The target is a type II toxin-antitoxin system HicA family toxin from bacteria.

Target sequence: MPKDFYPELSRLLREAGWGPVSGGKGSHEKWRHPDQAHALLVPRSKSRHTANGILKQAGLPKTF

Starting nanobody, numbered sequentially along the chain: EVQLVESGGGLVKPGGSLRLSCAASGFTVSIARMAWFRQAPGKEREFVSAIDVNGDIRYADSVKGRFTISRDNAKNSLYLQMNSLRAEDTAVYYCAATYLAKSGGYIKAKTVWGQGTLVTVSS

Modelled complex:
Amino acid sequence: MPKDFYPELSRLLREAGWGPVSGGKGSHEKWRHPDQAHALLVPRSKSRHTANGILKQAGLPKTF
Amino acid sequence: EVQLVESGGGLVKPGGSLRLSCAASGFTVSIARMAWFRQAPGKEREFVSAIDVNGDIRYADSVKGRFTISRDNAKNSLYLQMNSLRAEDTAVYYCAATYLAKSGGYIKAKTVWGQGTLVTVSS
Repeated sequence: MPKDFYPELSRLLREAGWGPVSGGKGSHEKWRHPDQAHALLVPRSKSRHTANGILKQAGLPKTF
Repeated sequence: EVQLVESGGGLVKPGGSLRLSCAASGFTVSIARMAWFRQAPGKEREFVSAIDVNGDIRYADSVKGRFTISRDNAKNSLYLQMNSLRAEDTAVYYCAATYLAKSGGYIKAKTVWGQGTLVTVSS
């Protein structure tokens, strides 16, 4: 079965201070951090590549 | 034990310079997003600058061009060079780190804060 990386990704993002906000685009959720100007666009994808890419955009090391 | 200790704050005249240091222990600064924040009396804490794990650097608009963040992995330390200081830069400056750590059988993200160092810019 394909592994779903979204649950662990979302938990790590929340622990790092990110949270989902309104204003996502298409199949992507929008996430913001109160101390960072940029937003993350987080797809509902189960992909490892996508999950590690989002961690990089959040300024964190890849872990998946 | 994870710890951040800031130093280098003090009193300086407008136009002057200070260099803040933040010594880390219990984790390696190269695996963390390292940041500086500041809080003036009676105000909310505000973002100053950050350097992420990949080395990408960000500054608040109010300090861009005057402040320079840097990281020294060999000394496990974070620095903030503050030039052309103004009265509105008066604040307690805090070092912060966000890193990934193992906790039991899984990875957690953790944030740690230093105690702060006071910078006063006054004639």

Nothing here rests on binding measurements; every structure and outcome is predicted.

## Mutant 1: L100W + A109Y

L100W + A109Y ranks far lower than the starting nanobody, which remains the working design. In the binder's CDR3 loop, L100 rests against target P61 and T63, while A109 sits on the helical target residues E15 and A16, its backbone hydrogen-bonded to E15. The mutant has no reliable pose. Large rings may crowd these sites, but neither swap can be blamed alone.

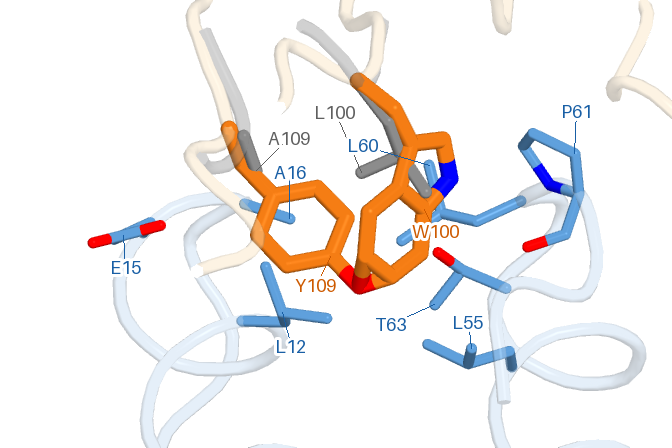
A109Y and L100W overlaid on the earlier pose near target E15, A16, P61 and T63, with old side chains gray, new ones orange and target residues blue. In every panel, a dashed line is a polar contact in that particular model; the text goes by what most predictions agree on, which may be fewer bonds.

## Mutant 2: N54F + K108T

N54F + K108T is predicted to be damaging and is dropped. Binder N54, in CDR2, only grazes target K56, and K108, in CDR3, brushes target R11, L12 and E15. With such faint old contacts and an uncertain new pose, the loss is unexplained.

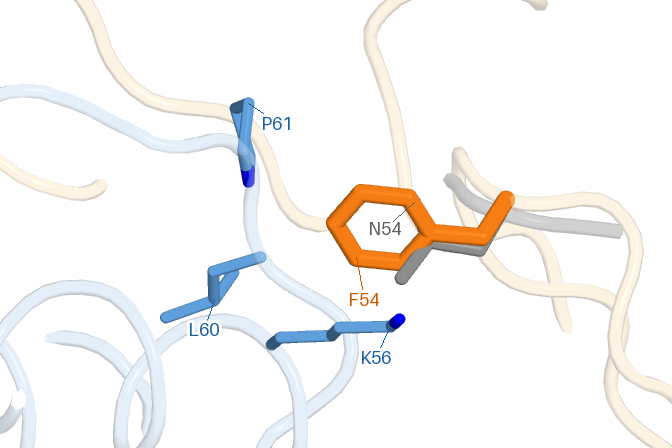
N54F beside target K56, L60 and P61.

## Mutant 3: Y106F

Y106F is predicted to be tolerated, but is not adopted. The CDR3 tyrosine lies against target R11, whereas phenylalanine, lacking the hydroxyl, hardly reaches it. Loosening this contact apparently costs little.

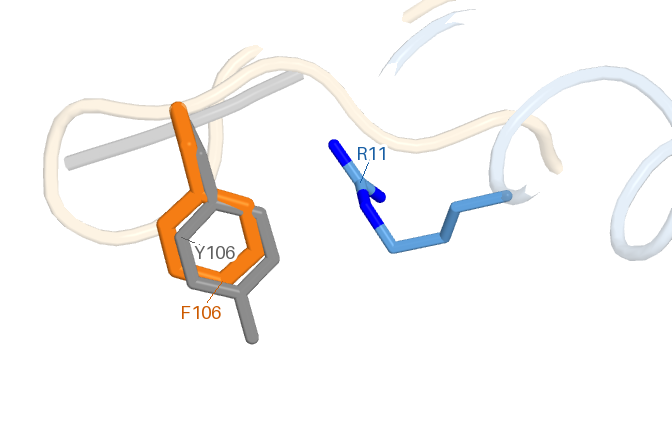
Y106F next to target R11.

## Mutant 4: D52Y + I107Q

D52Y + I107Q is predicted to destabilize the complex severely, so the working design stands. Binder D52, in CDR2, lies against target G59, and the backbone of binder I107 hydrogen-bonds to target R11. No dependable pose emerges. Tyrosine may be too bulky beside the glycine, or polar glutamine may be a poor substitute for isoleucine.

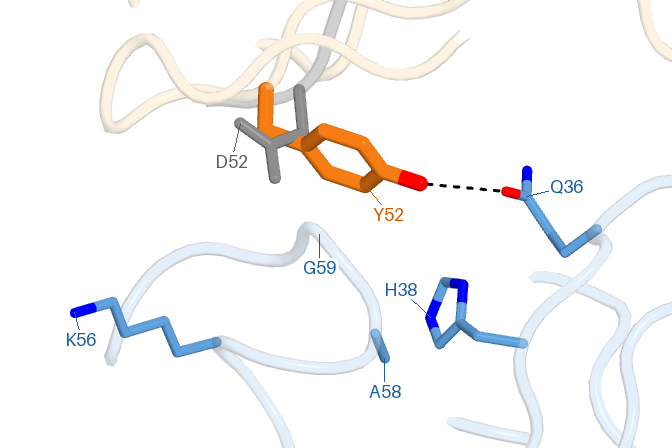
D52Y among target Q36, H38, K56 and G59.

## Mutant 5: D52E + K108Y

With D52E + K108Y, the design ranks far lower and is set aside. Glutamate keeps the charge facing target G59 but adds a carbon, while tyrosine puts a ring where lysine skimmed target R11, L12 and E15. Either could disturb the fit, though the new contacts cannot be modelled with confidence.

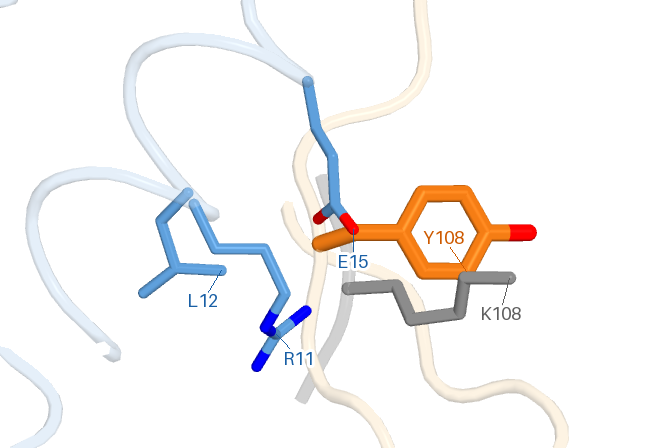
K108Y overlaid on the earlier pose near target R11, L12 and E15.

## Mutant 6: V53L

V53L ranks lower, and valine stays. This CDR2 residue nestles against target G59, L60 and P61 and forms a backbone-to-backbone hydrogen bond with G59. Leucine yields no trustworthy pose. Such a bond needs the two chains close together, so the longer side chain may hold them apart.

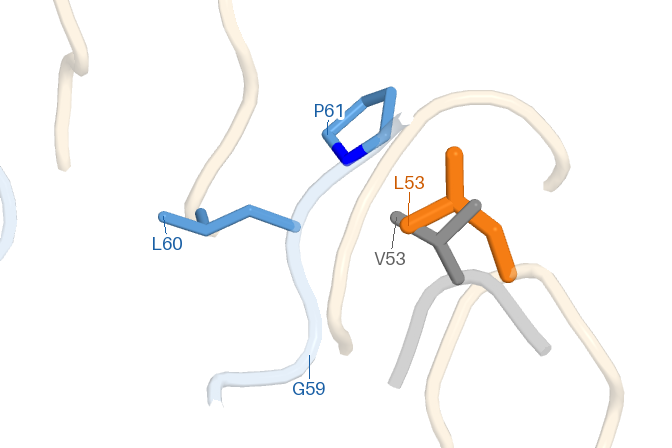
V53L against target G59, L60 and P61.

## Mutant 7: A101Y + K108D

A101Y + K108D is predicted to be highly damaging and is discarded. Binder A101 has no lasting target contact, while K108 lies near target E15. An aspartate there might repel that glutamate, but the mutant's pose is unresolved and the added tyrosine could also be responsible.

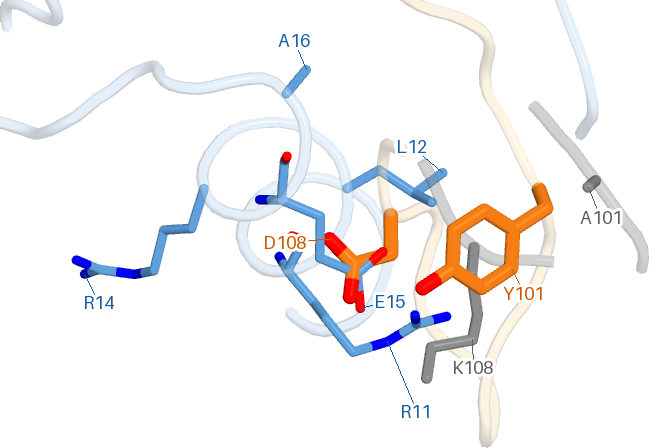
K108D and A101Y overlaid on the earlier pose near target R11, R14 and E15.

## Mutant 8: D52N

D52N leaves the ranking about level and is not kept. Asparagine preserves the contact with target G59, although binder V53 no longer packs against G59, nor binder Y106 against target R11. The negative charge at position 52 therefore seems dispensable here.

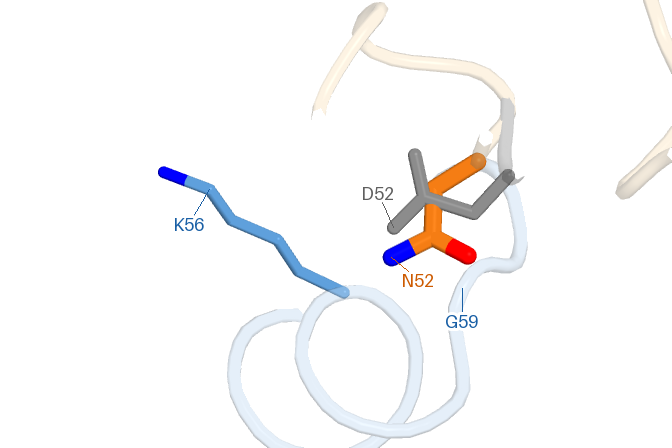
D52N beside target K56 and G59.

## Mutant 9: I31M + L100I

I31M + L100I ranks higher and becomes the working design. In CDR1, methionine settles onto target P61, which I31 scarcely reached. Binder I100 keeps leucine's contact with P61 but gives up target T63. Better nonpolar packing around the proline ring is a plausible cause, though the swaps are not tested separately.

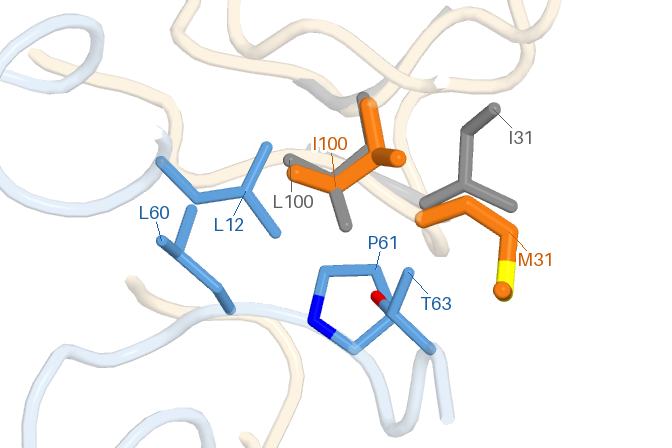
L100I and I31M around target L60, P61 and T63.

## Mutant 10: I100V + A109H

I100V + A109H is predicted to destabilize the complex greatly and is rejected. Binder I100 covers target P61, and A109 fits against target L12, E15 and A16. The mutant cannot be placed reliably; valine may cover the proline less well, and histidine may crowd the helix.

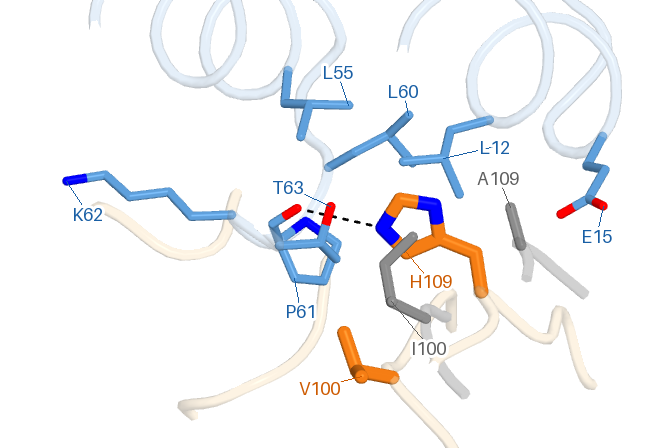
A109H and I100V near target L12, E15, L60 and P61.

## Mutant 11: R33Y + T111N

R33Y + T111N is predicted to be advantageous, and both swaps are carried forward. In CDR1, tyrosine leans on target Q36 as arginine did. In CDR3, asparagine turns a glancing contact with target E15 into a hydrogen bond to its backbone. That bond may help secure the loop, but the tyrosine could contribute too.

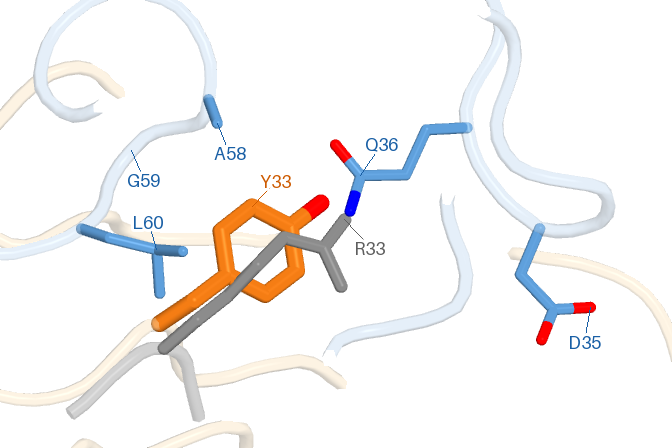
R33Y near target D35, Q36 and G59.

## Mutant 12: K102R

K102R ranks about the same, leaving the working design unchanged. The CDR3 lysine has no steady partner, whereas arginine hydrogen-bonds to the backbone of target T63. An added bond need not pay off, perhaps because it replaces bonds to water and restrains a flexible side chain.

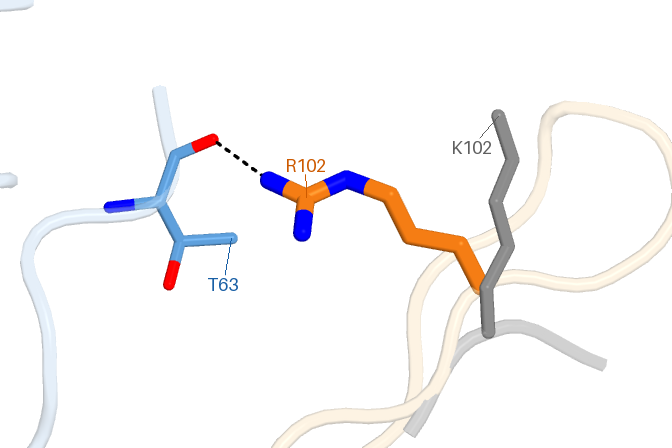
K102R beside target T63.

## Mutant 13: A109I

A109I is predicted to be damaging, so alanine remains. Isoleucine retains the backbone hydrogen bond to target E15 and the packing against E15 and A16, and also reaches target L12. Elsewhere, however, binder T98 loses target L60 and binder I107 loses target F64. The extra bulk may shift CDR3, gaining a local contact at its neighbors' expense.

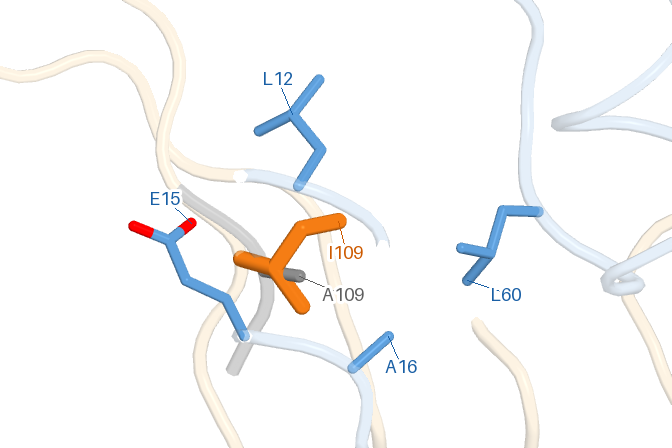
A109I among target L12, E15, A16 and L60.

## Mutant 14: K108S

K108S is predicted to stabilize the complex and joins the working design. Lysine only skims target L12 and E15, and serine is similarly peripheral to target R11, L12 and E15. These contacts do not explain the gain; possibly a small residue lets CDR3 settle more easily.

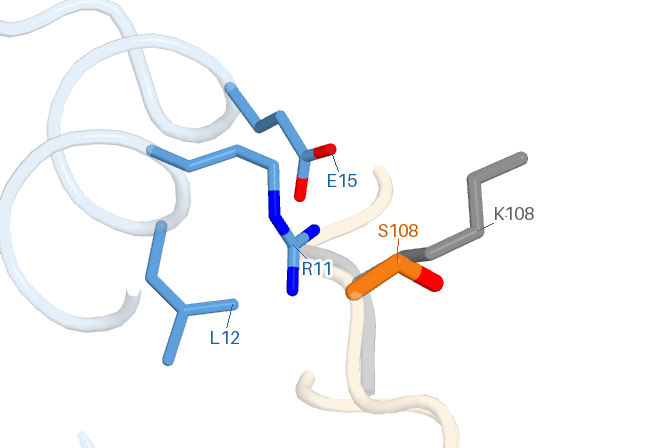
K108S alongside target R11, L12 and E15.

## Mutant 15: Y106T

Y106T makes no appreciable difference to the ranking and is not adopted. In the working design, the tyrosine both hydrogen-bonds to target R11 and lies against it, while threonine has no persistent target contact. As with Y106F, this interaction appears to contribute little.

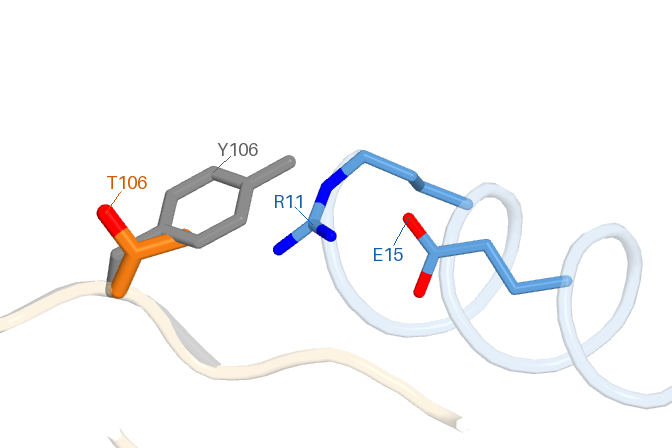
Y106T near target R11 and E15.

## Mutant 16: D52N + A109V

D52N + A109V ranks far lower and is dropped. Binder N52 still meets target G59, valine keeps alanine's contacts and adds target L12, and binder R58 gains target A37, so the contacts do not account for the fall. The earlier single swaps cast suspicion on valine, although D52N may behave differently in this combination.

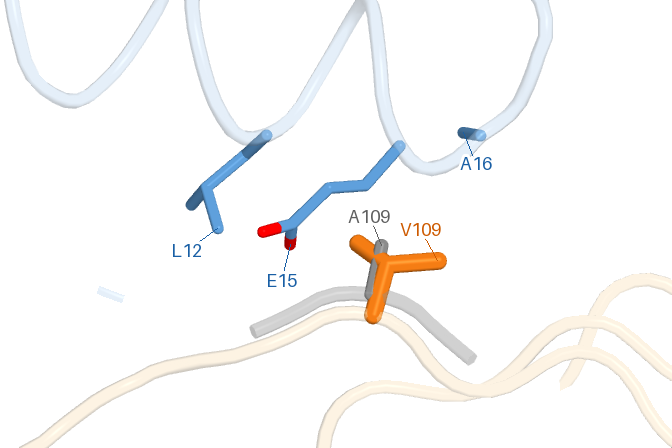
A109V against target L12, E15 and A16.

## Mutant 17: N54W + I107S

N54W + I107S is predicted to be tolerated, without displacing the working design. Tryptophan trades a hydrogen bond to the backbone of target K56 for one to that of L60, and spreads across target K56, G59 and K62. Serine keeps the backbone bond to target R11 but loses isoleucine's packing against target L12 and T63. A gain and a loss may be cancelling.

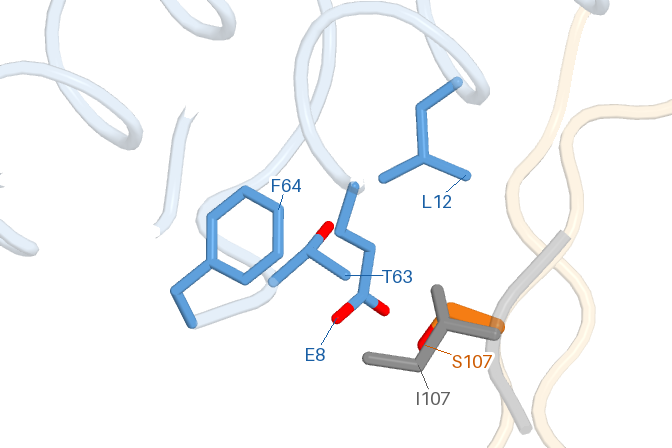
I107S near target E8, L12, T63 and F64.

## Mutant 18: I100N + Y106F

I100N + Y106F is predicted to be severely damaging and is not kept. The swaps put a polar amide where isoleucine covered target P61 and remove the hydroxyl near target R11, leaving no credible pose. Since Y106F was tolerated earlier, lost hydrophobic packing at position 100 is the likelier cause.

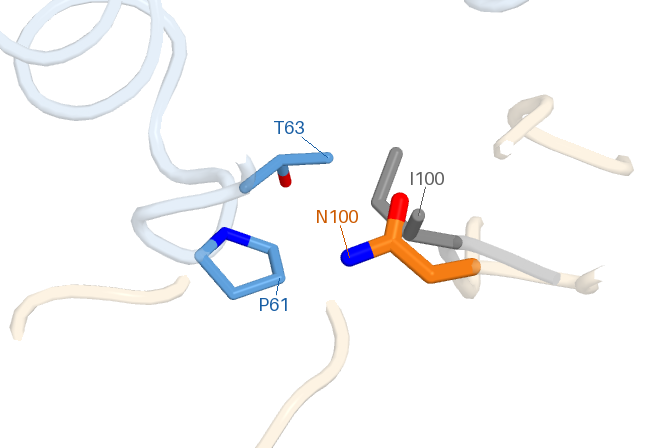
I100N overlaid on the earlier pose beside target P61 and T63.

## Mutant 19: K102L + Y106T

K102L + Y106T ranks lower and is set aside. Neither lysine nor leucine engages the target steadily, and threonine only grazes target R11. Target T63 passes from binder I107 to I100, while I107 picks up target E8. Because Y106T alone was neutral, leucine or the pairing probably causes the loss, perhaps by rearranging CDR3.

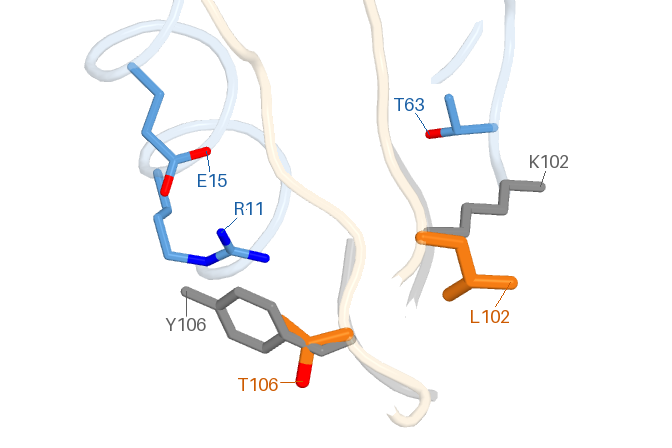
Y106T and K102L near target R11, E15 and T63.

## The final design

The best design is mutant 14, carrying I31M + R33Y + L100I + K108S + T111N. It ranks far higher than the start, and its interface is predicted with moderate confidence.

Final sequence: EVQLVESGGGLVKPGGSLRLSCAASGFTVSMAYMAWFRQAPGKEREFVSAIDVNGDIRYADSVKGRFTISRDNAKNSLYLQMNSLRAEDTAVYYCAATYIAKSGGYISAKNVWGQGTLVTVSS

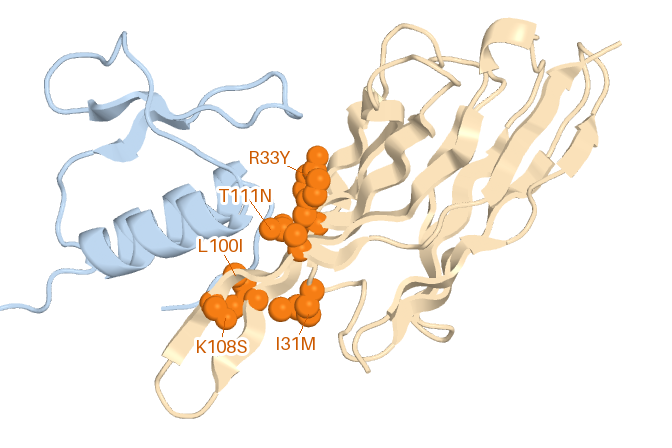
The whole final complex, with the target pale blue, the binder pale orange and side chains that differ from the start as orange spheres.

The predictions favor nonpolar packing around target P61, supplied by binder M31, V53 and I100, with a compact residue such as aspartate at position 52 against target G59. Along the target helix, they favor backbone hydrogen bonds from binder I107 to R11 and from binder A109 to E15, with alanine at 109 and serine at 108. Binder N111, bonding to the backbone of target E15, is favored together with Y33 against target Q36. Framework residues F37 and R58 meet target D35 and H38, but are not varied.

The clearest things to avoid are lengthening binder V53 to leucine and enlarging A109. Extra bulk at 52 and a polar or very large residue at 100 also look unfavorable, although that evidence comes from paired swaps. Position 106 is more forgiving. Overall, the predictions favor a close fit against this target over simply adding contacts.